The starting design is an 80-residue minibinder that has no well-defined position on its target, an avidin family protein from Algimonas. All structures and effects described here are computed predictions that have not been verified by measurement.

Target sequence: MRKLVLMATILAGCQTVSANTASAHDLDGLWVNETGSAVELSVKDDGSLTGHYRTELGKPDADSQFALTGWAQGDVVAFSVSFTDYGSITSWSGQLAQDDQGDFIRTLWQHTRDIAEEDEVEDLWRSITAGAATFRRADASVIPHTPEPSLEPQR

Starting design: DEDKLISVNFKVTTDTPADKVQLKLTNSKGHSATWHAINKTRDKSGLPVPNQIIVQMTLRQWKNIKEIIVYVDGKEYKIK

In silico complex, binder last:
Amino acid sequence: MRKLVLMATILAGCQTVSANTASAHDLDGLWVNETGSAVELSVKDDGSLTGHYRTELGKPDADSQFALTGWAQGDVVAFSVSFTDYGSITSWSGQLAQDDQGDFIRTLWQHTRDIAEEDEVEDLWRSITAGAATFRRADASVIPHTPEPSLEPQR
Amino acid sequence: DEDKLISVNFKVTTDTPADKVQLKLTNSKGHSATWHAINKTRDKSGLPVPNQIIVQMTLRQWKNIKEIIVYVDGKEYKIK
Repeated sequence: MRKLVLMATILAGCQTVSANTASAHDLDGLWVNETGSAVELSVKDDGSLTGHYRTELGKPDADSQFALTGWAQGDVVAFSVSFTDYGSITSWSGQLAQDDQGDFIRTLWQHTRDIAEEDEVEDLWRSITAGAATFRRADASVIPHTPEPSLEPQR
Repeated sequence: DEDKLISVNFKVTTDTPADKVQLKLTNSKGHSATWHAINKTRDKSGLPVPNQIIVQMTLRQWKNIKEIIVYVDGKEYKIK
């Protein structure tokens, strides 16, 4: 019965070679934040990240879905969405973590909106706003419908 | 020099989660923007440290801010 001993092969994780071998693919899938917005993330082997952002999960309207792109490295991630028709961009920087409720991505975001040149003296101060968002894994079969009346990242 | 950039640091101490704490500034022309709080931290005694919201603008732009509202879990607190 030596097998169990060499299951110490678990050593595999032995030194923490773990460079935290948590693969960036652990970020793959559907994630929903506290306001009901969702991201679908797909990480490639080179660490590049693509996917989609939805302002309200469960809405069938294709106009509520925006492409996202970014990078993942282990459990850290950054991605952005261009809201082309609204003249704004949101970027998120985050880290995958776990608590007693499971996996989550802790993020800080910045939202940049265009201020017309003639208005910049008055209004440039509102071109960049910021906040935090926590994304939790979502089951596609359970689509939360929580129309938050506000604060879409594109705002 | 009123065209220099300044940082305005707003500190909000609450047990409310950061994603439900917001700051709204409105200037003299009624233009506004809203920031969300970003983090809640604790001091070495385990007590909450104020959540910070940092806004950059010129001193001239700051002097034109006429209304400052903080929202905590939807409840409005008018500061100015």

Each variant is built on the template, the best design so far, and compared with it.

Variant Q56L + Q61N on the binder; predicted affinity decreases relative to the starting design. One glutamine, in a loop, becomes hydrophobic, and another, in the helix, is shortened. Neither design docks reliably, so contacts cannot explain the loss. The template is unchanged.

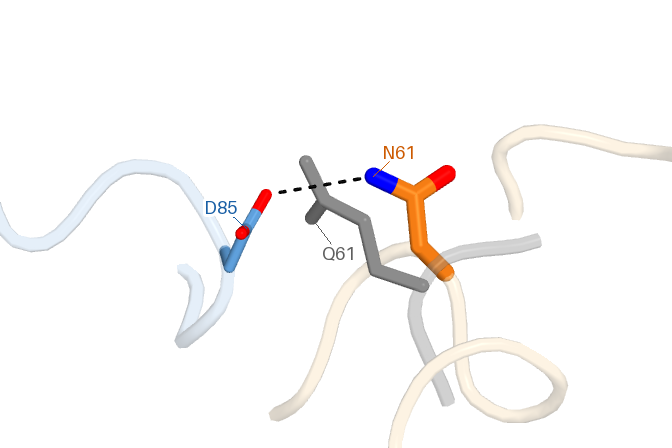
Q61N near target Asp85, with the earlier binder overlaid on the new pose, the old side chain gray, the new one orange and the target blue. In every panel, a dashed line is a polar contact in that particular model; the text counts only contacts that most of the models share.

Our model suggests that P50Y + Q56L enhances recognition of the target. The binder now takes up a defined position, with its Leu56 grazing target Trp125, while its Tyr50 makes no lasting contact. Removing a proline may regularize the fifth strand, though the effects of the two substitutions cannot be separated. This variant becomes the template.

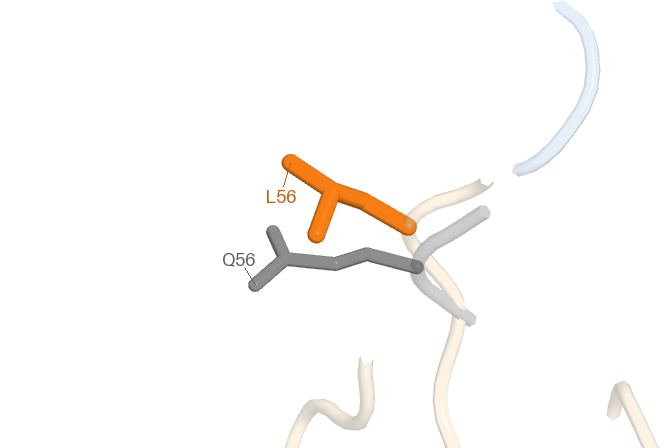
Q56L, with no target residue near enough to be drawn.

Introduced into the template, W35F + H36K produces a large predicted loss in binding. In the template, binder Trp35 rests against target Trp125 and Thr129 and hydrogen-bonds to the Ile128 backbone. Binder His36 lies on target Trp109 and pairs its backbone with that of Ala130. Phenylalanine lacks a side-chain donor and lysine lacks a flat ring, and either could explain why the variant no longer docks reliably. Both are discarded.

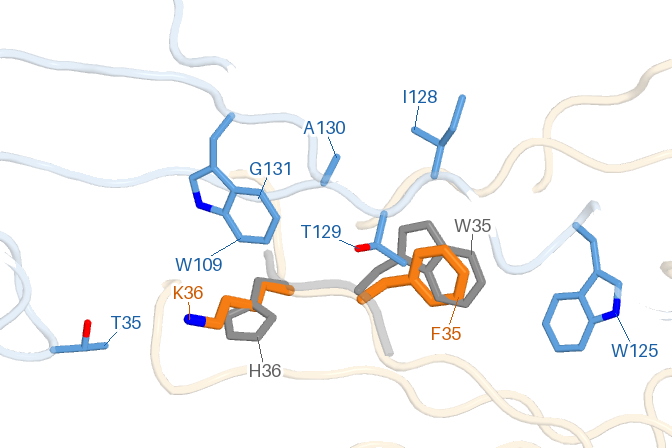
W35F + H36K overlaid on the template pose, with target Trp109, Trp125, Ile128, Thr129 and Ala130.

Incorporating H31I + I38M is expected to reduce affinity sharply. Binder His31 hydrogen-bonds to target Asp123 and leans on Arg126, while binder Ile38 covers target Leu108 and Gly131. The variant's placement is uncertain, perhaps partly because isoleucine cannot supply that hydrogen bond. The template stands.

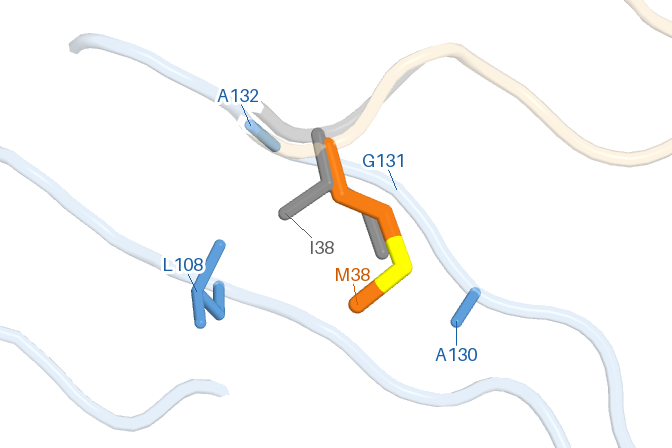
I38M overlaid on the template pose, with target Leu108, Ala130, Gly131 and Ala132.

Variant L25I + A37S + I38F; computed affinity falls below the template's. Binder Leu25 had touched target Trp125, and binder Ala37 had shared a backbone hydrogen bond with target Ala132. The variant has no dependable binding mode and is dropped. Altered branching at 25 or a bulky ring at 38 may spoil the fit.

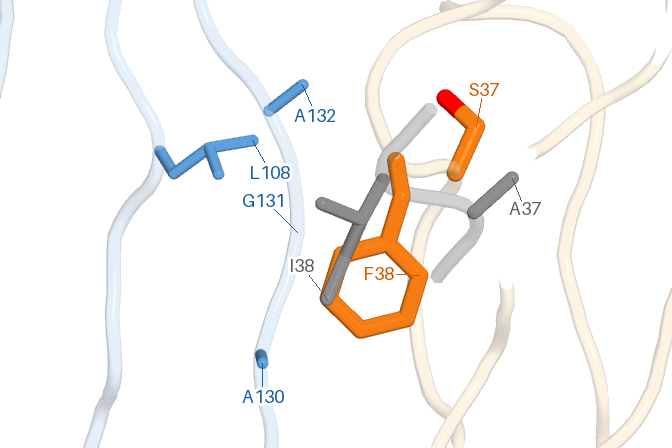
A37S + I38F beside target Leu108, Ala130, Gly131 and Ala132.

The model suggests that H31F + I38L hinders recognition. Phenylalanine keeps a ring at binder position 31 but cannot hydrogen-bond to target Asp123, and leucine reshapes the side chain that met target Leu108 and Gly131. Either may account for the poorly defined docking, and neither is kept.

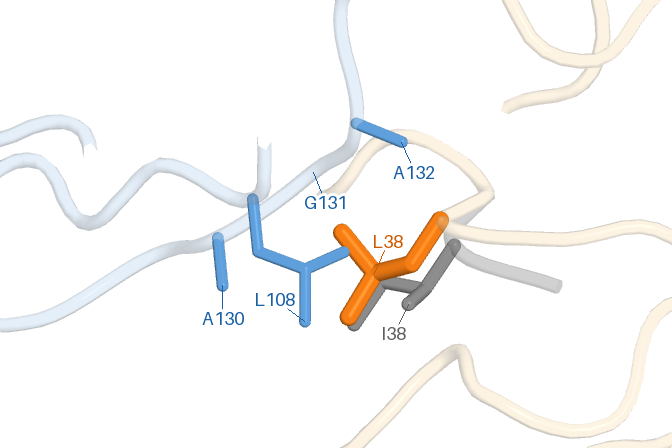
I38L overlaid on the template pose, with target Leu108 and Gly131 among its neighbours.

Introduced into the template, W35Q + I38F + N64D produces a modelled loss in binding. The binder gives up its indole against target Trp125 and again carries a ring at 38. Its Asn64 only brushed target Glu122, but an aspartate there could repel that carboxylate. No clear placement emerges, and the template stays.

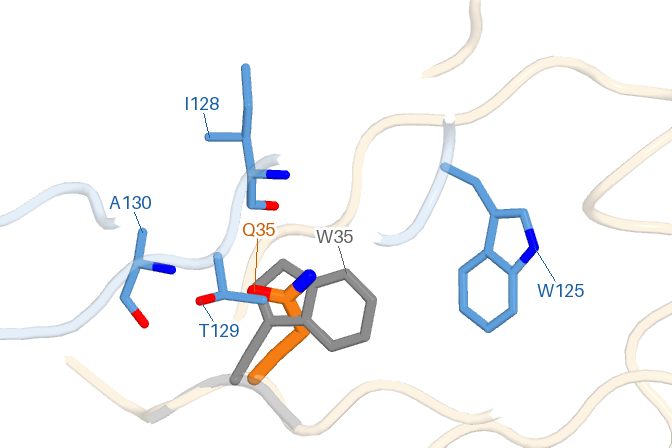
W35Q overlaid on the template pose, with target Trp125, Ile128, Thr129 and Ala130.

Incorporating H31R + I38H is predicted to reduce affinity. Arginine could in principle pair with target Asp123, but it would also bring positive charge close to target Arg126. Histidine at 38 puts a polar ring into a nonpolar contact. The variant fails to settle on the target and is set aside.

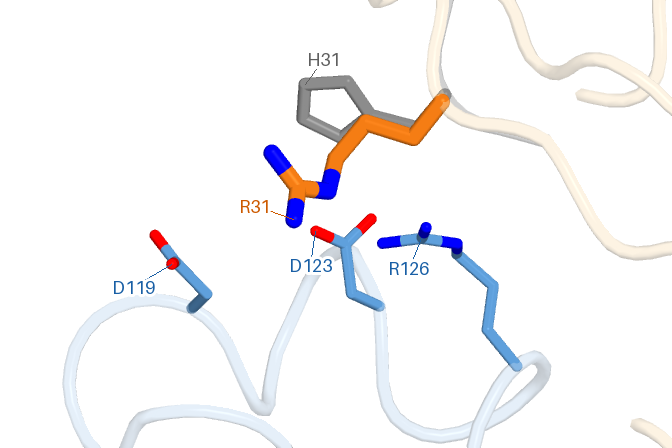
H31R overlaid on the template pose, with target Asp119, Asp123 and Arg126.

Variant D19N + S32K; predicted affinity roughly matches the template's. Binder Asn19 keeps the aspartate's contact with target Glu34 and adds a hydrogen bond. Binder position 32 still bonds to target Arg126 through its backbone, which lysine provides as well as serine does. The binder shifts without a net benefit, so the template is retained.

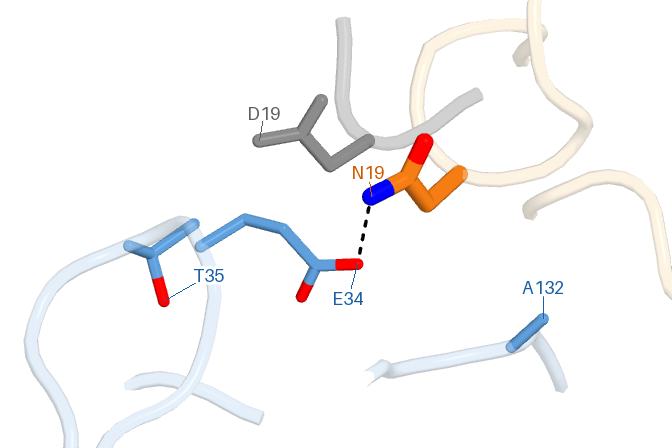
D19N with target Glu34, Thr35 and Ala132.

Our model suggests that H31W + T34D strongly hinders recognition. Tryptophan may be too large for the place histidine occupies between target Asp123 and Arg126. Binder Thr34 only skims target Thr129, but aspartate is a poorer strand former and could unsettle the third strand. Docking becomes unreliable, and the pair is rejected.

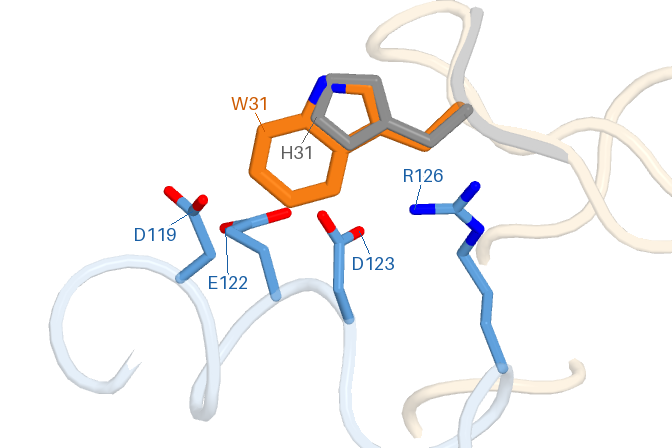
H31W overlaid on the template pose, with target Asp119, Glu122, Asp123 and Arg126.

Introduced into the template, L25Y + H36M + I65L produces a large computed loss in binding. Binder Leu25 and Ile65 both press on target Trp125, and binder His36 on target Trp109. Disturbing the partners of both tryptophans at once plausibly explains why the defined binding mode disappears. None of these substitutions is carried forward.

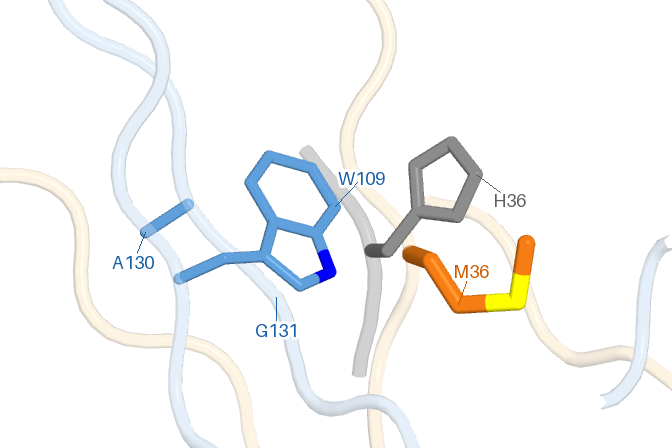
H36M overlaid on the template pose, with target Trp109, Ala130 and Gly131.

Incorporating K20S + Q61N is expected to boost affinity greatly. Binder Asn61 stays against target Trp125, and its shorter amide adds a hydrogen bond to the target Val121 backbone. Binder Ser20 lightly touches target Thr35, whereas lysine had no stable partner. Elsewhere, binder Gln52 gains a bond to the target Ala130 backbone, and binder Leu56 reaches target Ile128. Q61N was part of a losing pair on the starting design, so any benefit from it may require an already seated binder. This is the new template.

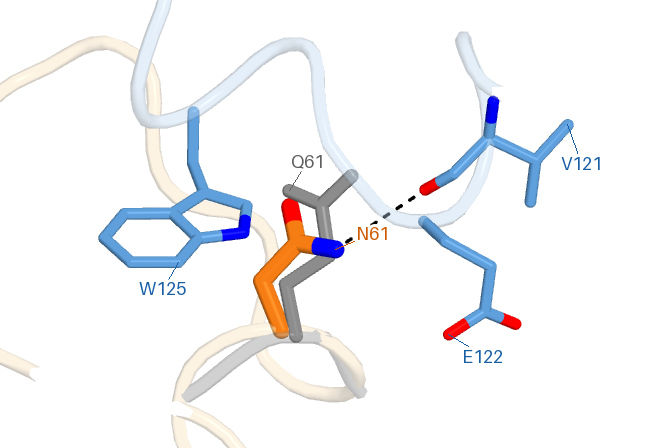
Q61N with target Val121, Glu122 and Trp125, the earlier binder overlaid on the new pose.

Variant W35N + T41S + Q52F; predicted affinity increases relative to the template. Binder Asn35 loses tryptophan's contact with target Trp125 but keeps Thr129, and it hydrogen-bonds to the target Ala130 backbone, as binder Gln52 formerly did. Neither Phe52 nor Ser41 engages the target consistently. Binder Ala33, Val55 and Leu56 gain contacts with target Trp125, Ile128 and Leu124, respectively. A short amide at 35 may allow closer seating, although the earlier phenylalanine and glutamine came with other substitutions and on another template. All three changes are kept.

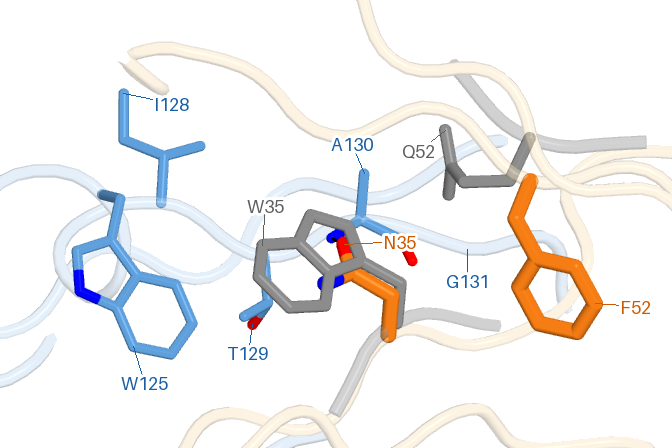
W35N + Q52F with target Trp125, Ile128, Thr129, Ala130 and Gly131.

The model suggests that A33S + T34R + G74S severely hinders recognition. Binder Ala33 nestles against target Trp125 and Arg126, where a hydroxyl may fit poorly. Arginine at 34 adds bulk and charge where threonine just reached target Thr129 and Gln154. Binder Gly74 has no persistent contact but could matter to its loop's shape. The variant cannot be placed with confidence, and the template holds.

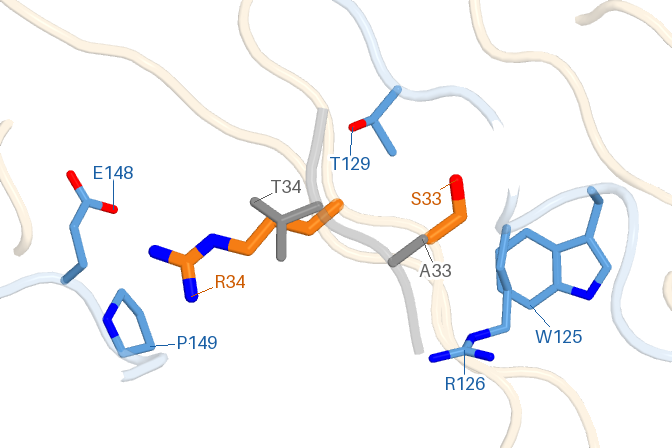
A33S + T34R overlaid on the template pose, with target Trp125, Arg126, Thr129, Glu148 and Pro149.

Introduced into the template, A33G + I38L produces a predicted loss in binding. Without alanine's methyl group, binder Gly33 only grazes target Trp125, Arg126 and Thr129. Binder Leu38 keeps target Gly131 and adds Ala130 as the binder shifts. Looser packing at 33 is a plausible cause, though it is not isolated. The pair is dropped.

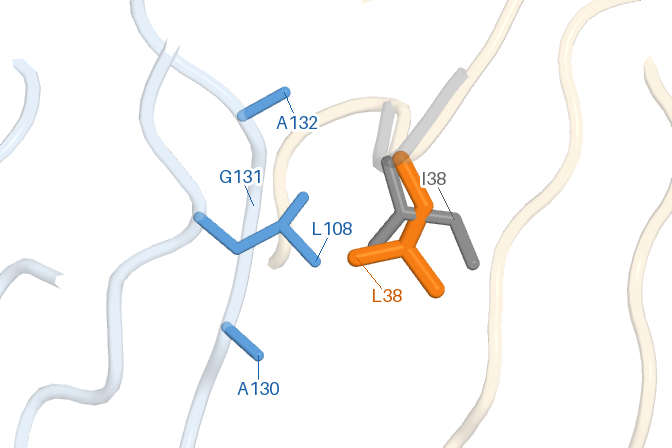
I38L with target Leu108, Ala130, Gly131 and Ala132.

Incorporating L5P + I6F is predicted to boost affinity. Binder Pro5 sets its nonpolar ring against target Leu124, whereas leucine made no lasting contact. Binder Phe6, like the isoleucine before it, has no regular partner on the target. Binder Asn61 also gains a hydrogen bond to the target Trp125 backbone, which suggests a small adjustment in seating. Both substitutions are kept.

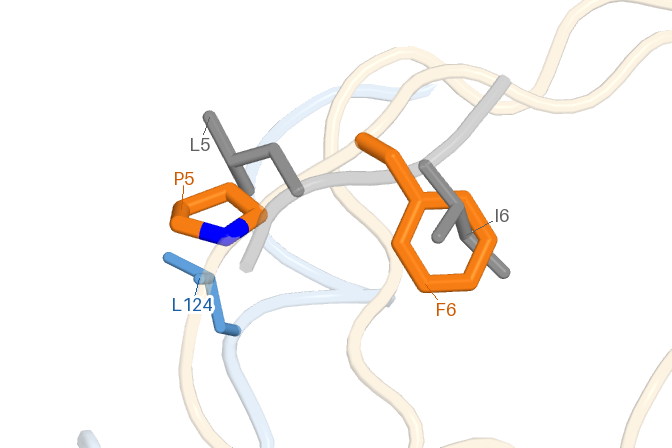
L5P + I6F with target Leu124.

This last variant is the best overall and carries L5P + I6F + K20S + W35N + T41S + P50Y + Q52F + Q56L + Q61N. Its interface is modelled with confidence, and it is predicted to bind far better than the starting design.

Final design: DEDKPFSVNFKVTTDTPADSVQLKLTNSKGHSATNHAINKSRDKSGLPVYNFIIVLMTLRNWKNIKEIIVYVDGKEYKIK

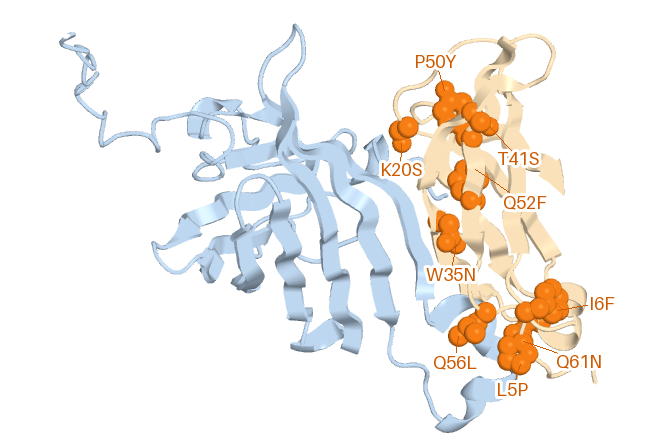
The final complex, with the target pale blue, the binder pale orange and side chains that differ from the start as orange spheres.

The predictions favor a binder that surrounds target Trp125 with mostly nonpolar side chains, here Leu25, Ala33, Met57 and Ile65. Binder Pro5 and Leu56 extend this patch to target Leu124, and Leu56 also covers target Ile128. Short amides suit binder positions 35 and 61, where they hydrogen-bond to the target backbone.

Along the target's strand, the favored arrangement pairs the backbones of binder His36 and Ala37 with target Ala130 and Ala132. The histidine lies on target Trp109, and binder Ile38 sits over target Gly131. The target's acidic helical stretch takes polar partners: binder His31 and Asn27 bond to target Asp123, and binder Lys29 forms salt bridges with target Asp119 and Glu122.

The predictions argue against replacing binder Leu25, His31, Ala33, His36 or Ile38, even with similar residues, and against placing a charge at position 34. Every variant that does so fares worse, although each carries other substitutions too, so the evidence for any single position is indirect.